# Shaping a minibinder for dUTP diphosphatase

The target is dUTP diphosphatase: MPSGRKNQIPVVLEEYLDGFGNARMPIRAHSDDAGFDLFVARETLVPAHGFADVPSGVRMQLPNGYWGMLTGRSSTIRKRGLLVVQGIIDTGYTGELFSAVWNLTDKPVLIEEGDRVAQLIILPNSTQQSVLRRSDGLGDTKRGSNGFGSSGR

The starting binder is: MREKFEELREEIEEDLEEAEREGDKDAAALLESLIKAADEVLDDPGISREKLARVYRRVYLIYQFAVEYGIDPDDAAELLEILAELMRRMQ

The predicted pose of the binder on its target:
Amino acid sequence: MPSGRKNQIPVVLEEYLDGFGNARMPIRAHSDDAGFDLFVARETLVPAHGFADVPSGVRMQLPNGYWGMLTGRSSTIRKRGLLVVQGIIDTGYTGELFSAVWNLTDKPVLIEEGDRVAQLIILPNSTQQSVLRRSDGLGDTKRGSNGFGSSGR
Amino acid sequence: MREKFEELREEIEEDLEEAEREGDKDAAALLESLIKAADEVLDDPGISREKLARVYRRVYLIYQFAVEYGIDPDDAAELLEILAELMRRMQ
């Protein structure tokens, strides 16, 4: 097992031409965390019941066979009433990562530089290695067509 | 210059109280952010020109947001004027 090998993911931190903003490297605060916390690079006001793109100042080159999922941190919705719209970062995307943030409150919210409202999870891209094929039927499985809490008991 | 800044900070606080009395949550949220920005300057007597420029940038963001969403921008505009003058005097 190649226990010492990790994907090396190049990261470029944005340098904003107007001199305002501070891009920082994403972090995993704990070694068993599922995602990398993204720091807000530039302050952003989100209108009441509205949405804004929140810049991370991060560009990255995902390895072939991987994609990234942007999602909110637990405190973002629970403590701030902000919903991060789940984002799909395709393998070939090398532009700046933005978190699409919906403000569920009835007043504008200022998201400050250095806040951590989103995280990035890096996942194998099994879709890239898959082909859908039309079929007249599906094989039998234990679950079958049972869903929504139905178990094979 | 500090006295003028403190007077504006107090005017913003009075406007915040009025916005709260009127139930104007949009105005109140922006005015709270302006007070926080003013306090970063007032609480740092040795503030660098670089940090002052960051405060200016935040107030400018608030000003642009106010104009875009039809919220009264006057307190933000006045704060921008005083911040710009302060930065000029630091050269």

Every structure and binding outcome here is a computational prediction, and none comes from an experiment.

## Helix 2 and the target surface around P108

Problem: Binder S33 only grazes target L110. What does S33→F do?

Solution: The mutant is expected to be a much stronger binder and becomes the best design so far. F33 rests against target L45, V109 and L110. Elsewhere, binder R54 reaches target F20, while binder L30 and K36 lose their respective contacts with target L45 and E112. The ring probably covers a hydrophobic patch that serine is too small and polar to bury.

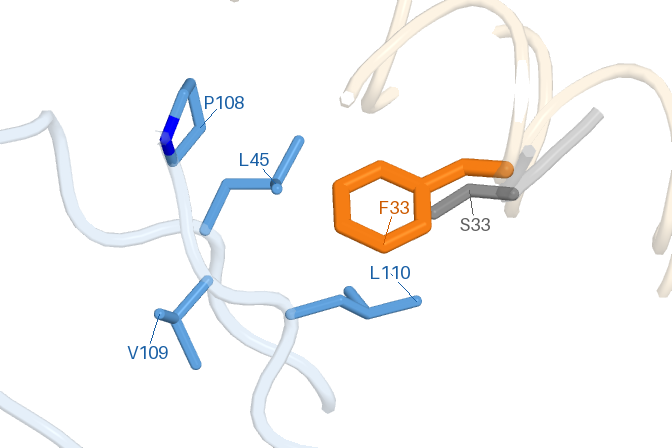
S33→F beside target L45, V109 and L110, with the old side chain gray, the new one orange and target residues blue. Throughout, dashed lines are the polar contacts of just the one model drawn; the discussion ignores those that don't recur across predictions.

Problem: Binder D26 lies against target P108. How does D26→S fare?

Solution: It performs about the same in silico, so D26 stays. Serine also touches target P108, suggesting that this contact needs no charge. Binder F33 loses touch with target V109, as does binder R54 with target F20.

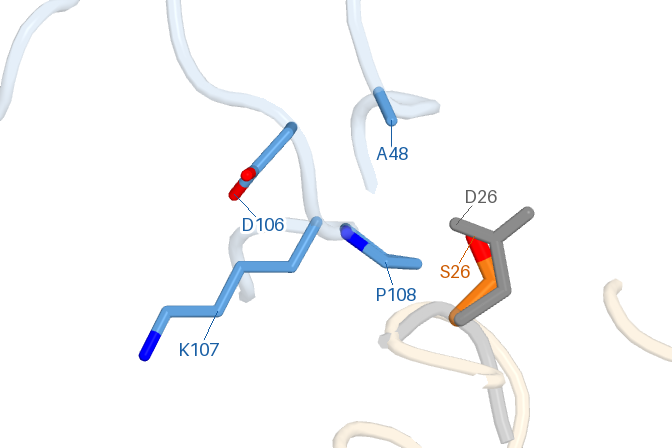
D26→S near target D106, K107 and P108.

## Helix 3 and the target's glutamates

Problem: Binder L61 contacts target E43 and L45. What follows from L61→A?

Solution: This mutant outperforms the best design so far in silico, and A61 is carried forward with F33. Alanine keeps only the contact with target E43. Binder Y56 and Y60 now meet target F20 in place of binder A53 and R54. Binder R57 gains a salt bridge to target E113 and no longer sits near the like charge of target R42. A smaller side chain may let the helix settle into a better position.

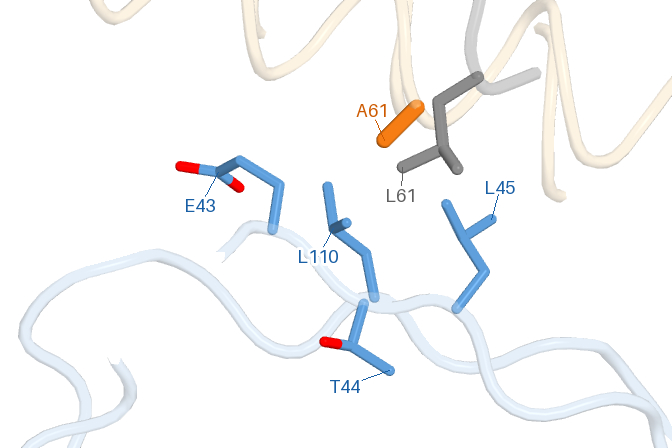
L61→A with target E43, T44, L45 and L110.

Problem: Binder R57 leans on target F20 and pairs with target E113. What happens with R57→F?

Solution: A much weaker binder is expected, and R57 stays. Phenylalanine touches target G19 and F20, but the salt bridge is gone, along with binder Y56's contact with F20. Nonpolar packing apparently cannot make up for the charge pair.

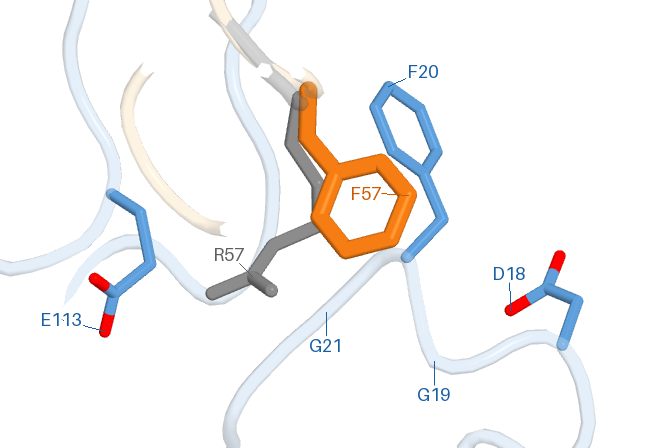
R57→F among target G19, F20 and E113.

Problem: Binder R54 only brushes target E43 and E113. Where does R54→Y leave the design?

Solution: The mutant underperforms in silico and is set aside. Tyrosine does settle against target E113, so the contacts alone do not explain the result. Perhaps arginine's positive charge helps near these glutamates even without a salt bridge.

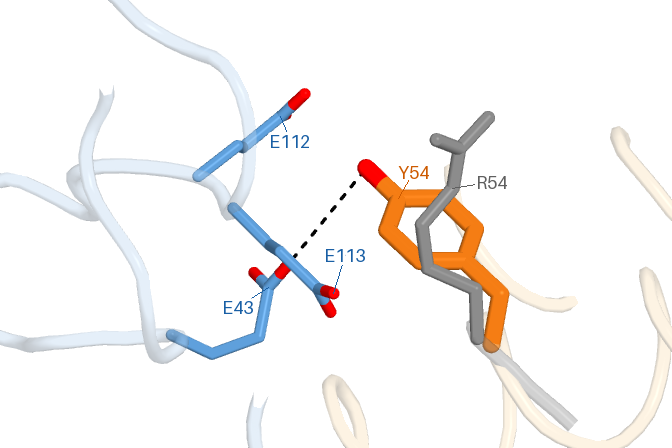
R54→Y facing target E43, E112 and E113.

## Helix 3 along target residues E43 to P47

Problem: Binder F65 sits against target L45, P47 and P108. What is the effect of F65→L?

Solution: It underperforms by a wide margin in silico, so F65 remains. The modelled arrangement is too uncertain for new contacts to be read. Leucine is also hydrophobic, but may lack the broad, flat face needed to span these residues.

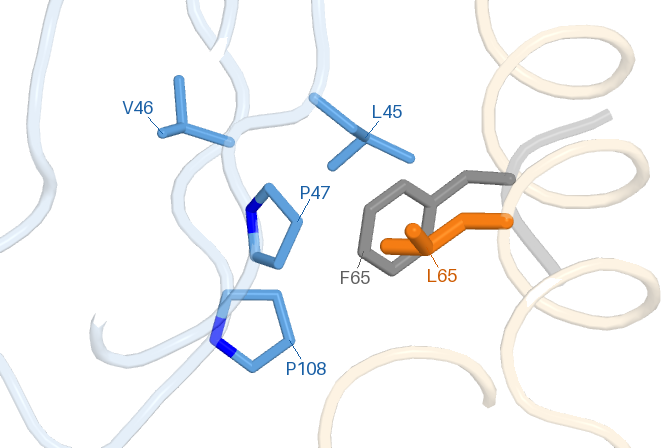
F65→L with target L45, V46, P47 and P108.

Problem: Binder R58 forms salt bridges with target E43 and E112 and lies along target L110. How does R58→H compare?

Solution: The mutant is expected to be a far weaker binder and is not kept. Histidine hydrogen-bonds to target E43 and touches E112, but loses the salt bridges and the L110 contact. It is probably too short and too rarely charged to do arginine's job.

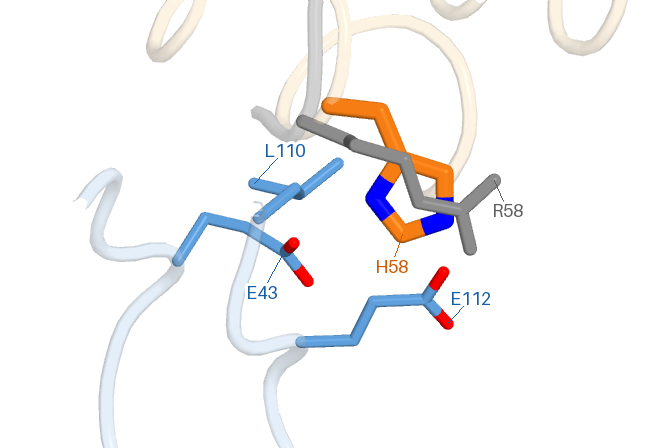
R58→H beside target E43, L110 and E112.

Problem: Binder Y69 touches target P47. What comes of Y69→G, which removes the side chain?

Solution: Predicted binding is about unchanged, and the best design so far keeps Y69. Glycine makes no lasting contact with the target, so the tyrosine's contact seems to contribute little.

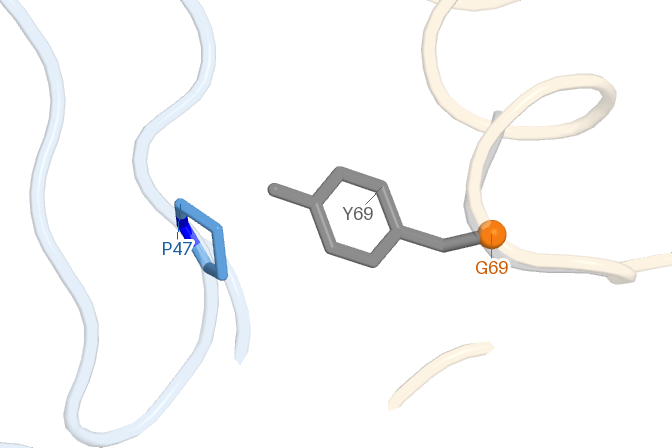
Y69→G next to target P47.

## Across both helices, from target P108 to F20

Problem: Binder D26 still rests on target P108. What does D26→S do now that binder A61 is present?

Solution: Again the mutant comes out about level in silico, and D26 is retained. Serine preserves the contact with target P108, which appears to accept either small polar side chain.

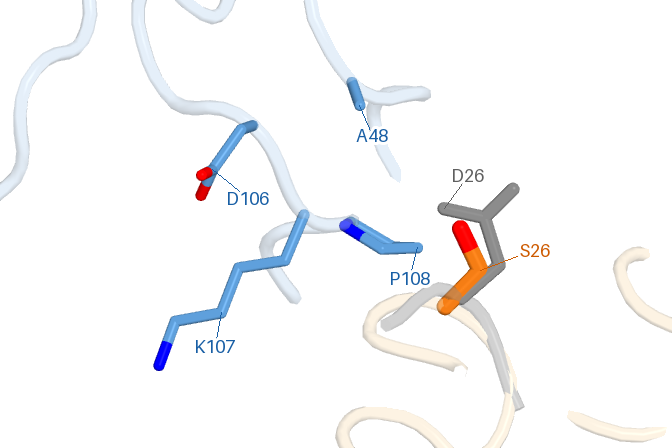
D26→S with target A48, D106, K107 and P108.

Problem: Binder R58 touches target L110 and pairs with target E43 and E112. What if R58→E reverses its charge?

Solution: In silico, the mutant underperforms heavily, so R58 stays. Glutamate still touches target E43 and L110, but puts a negative charge close to E43 and E112. Repulsion probably replaces attraction. Together with the histidine mutant, this points to a need for positive charge here.

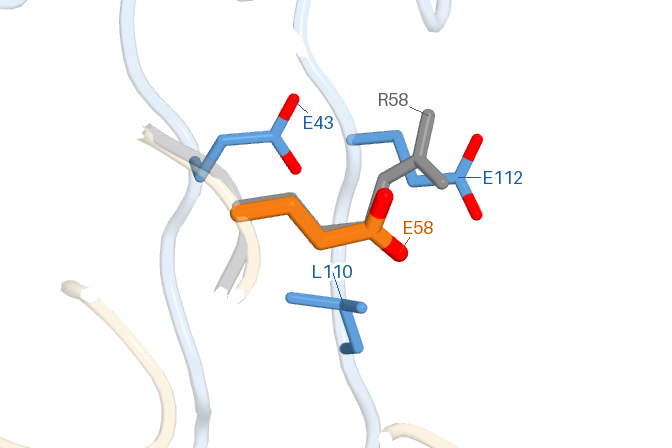
R58→E facing target E43, L110 and E112.

Problem: Binder Y60 lies against target F20. How does the design respond to Y60→W?

Solution: It is expected to bind about as well as before, and Y60 remains. Tryptophan also meets target F20, suggesting that tyrosine already supplies as much aromatic surface as this contact can use.

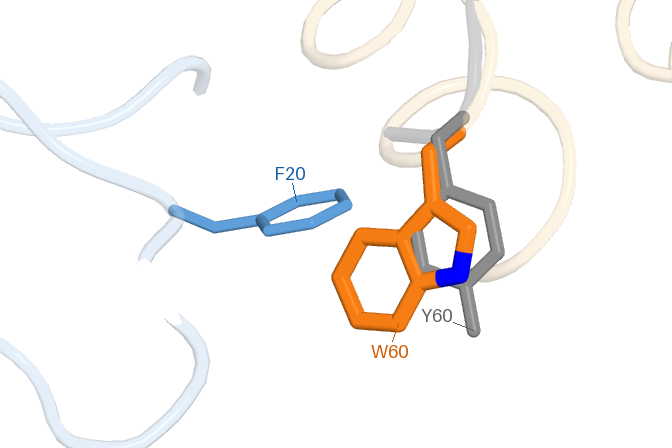
Y60→W alongside target F20.

Problem: Binder A61 touches target E43. What should we expect from A61→T?

Solution: The expectation is a weaker binder, so A61 is kept. Threonine holds the same contact, and binder L30 even gains one with target L45, so lost contacts are not the explanation. Since alanine outperforms both threonine and leucine in silico, the position probably has little room to spare.

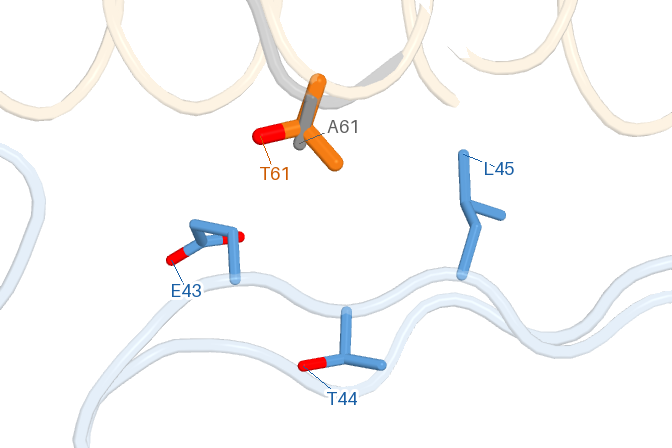
A61→T near target E43, T44 and L45.

Problem: Binder R57 contacts target F20 and makes a salt bridge to target E113. What does R57→L bring?

Solution: This mutant greatly underperforms the best design so far in silico and is dropped. Leucine stays against target F20, but the salt bridge disappears and binder Y56 again parts from F20. Aromatic and aliphatic replacements fare alike, which suggests that arginine's charge matters.

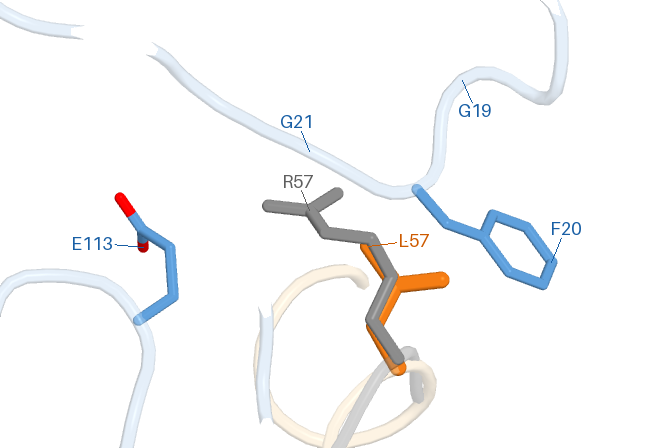
R57→L among target G19, F20, G21 and E113.

Problem: Binder L30 rests against target P108. How does L30→Y turn out?

Solution: The result is expected to be a much weaker binder, and L30 stays. Tyrosine finds no consistent contact with the target. Its larger, rigid ring may not fit where leucine does, though the contacts do not establish this.

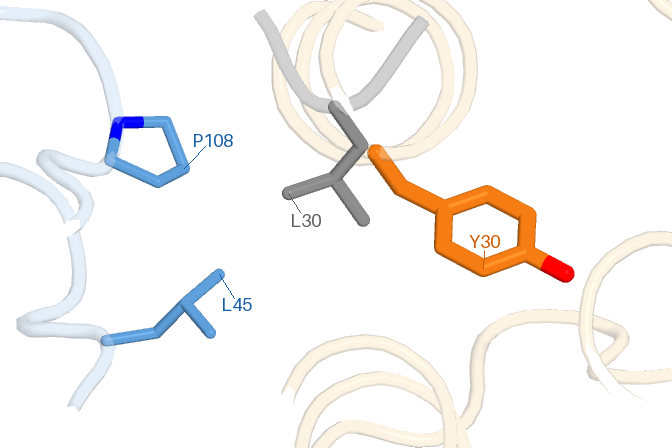
L30→Y with target L45 and P108.

Problem: Binder F65 spans target L45, P47 and P108. What happens when F65→M puts a flexible chain there?

Solution: The mutant underperforms sharply in silico, so F65 is retained. As with leucine, the prediction yields no reliable bound arrangement. Both replacements are nonpolar, so the ring's size and shape probably matter beyond hydrophobicity alone.

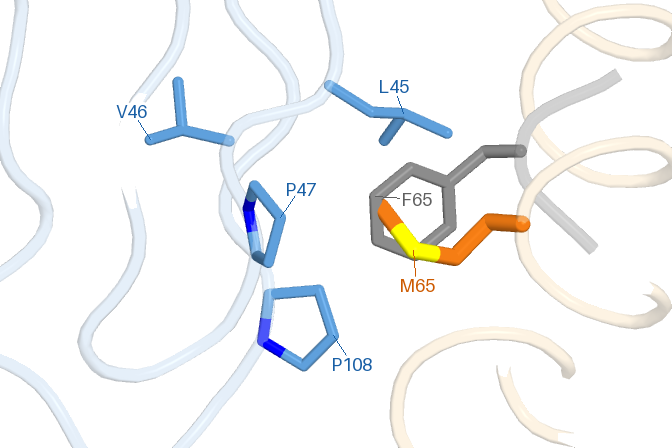
F65→M beside target L45, V46, P47 and P108.

## The whole interface

The best design overall carries S33→F and L61→A. Its interface is predicted with confidence, and it is expected to be a much stronger binder than the starting design.

Its sequence is: MREKFEELREEIEEDLEEAEREGDKDAAALLEFLIKAADEVLDDPGISREKLARVYRRVYAIYQFAVEYGIDPDDAAELLEILAELMRRMQ

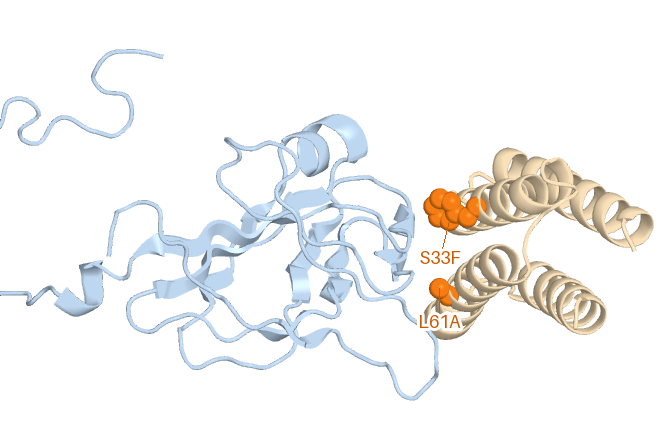
The final complex, with the target pale blue, the binder pale orange and the side chains from S33→F and L61→A as orange spheres.

What does this target want from a binder? The predictions favor phenylalanine at binder positions 33 and 65, together covering the nonpolar surface of target L45, P47, P108, V109 and L110, with leucine at binder position 30 alongside. They also favor positive charge opposite the target's glutamates: binder R58 for target E43 and E112, binder R57 for target E113, and binder R54 nearby. Binder position 61 does best with a small alanine, and with it binder Y56 and Y60 reach target F20.

Binder positions 26, 60 and 69 tolerate the edits tried there. What the predictions discourage is trading the ring at binder position 65 for a nonaromatic chain, adding bulk at 30 or 61, and removing or reversing the positive charges that face the target's glutamates.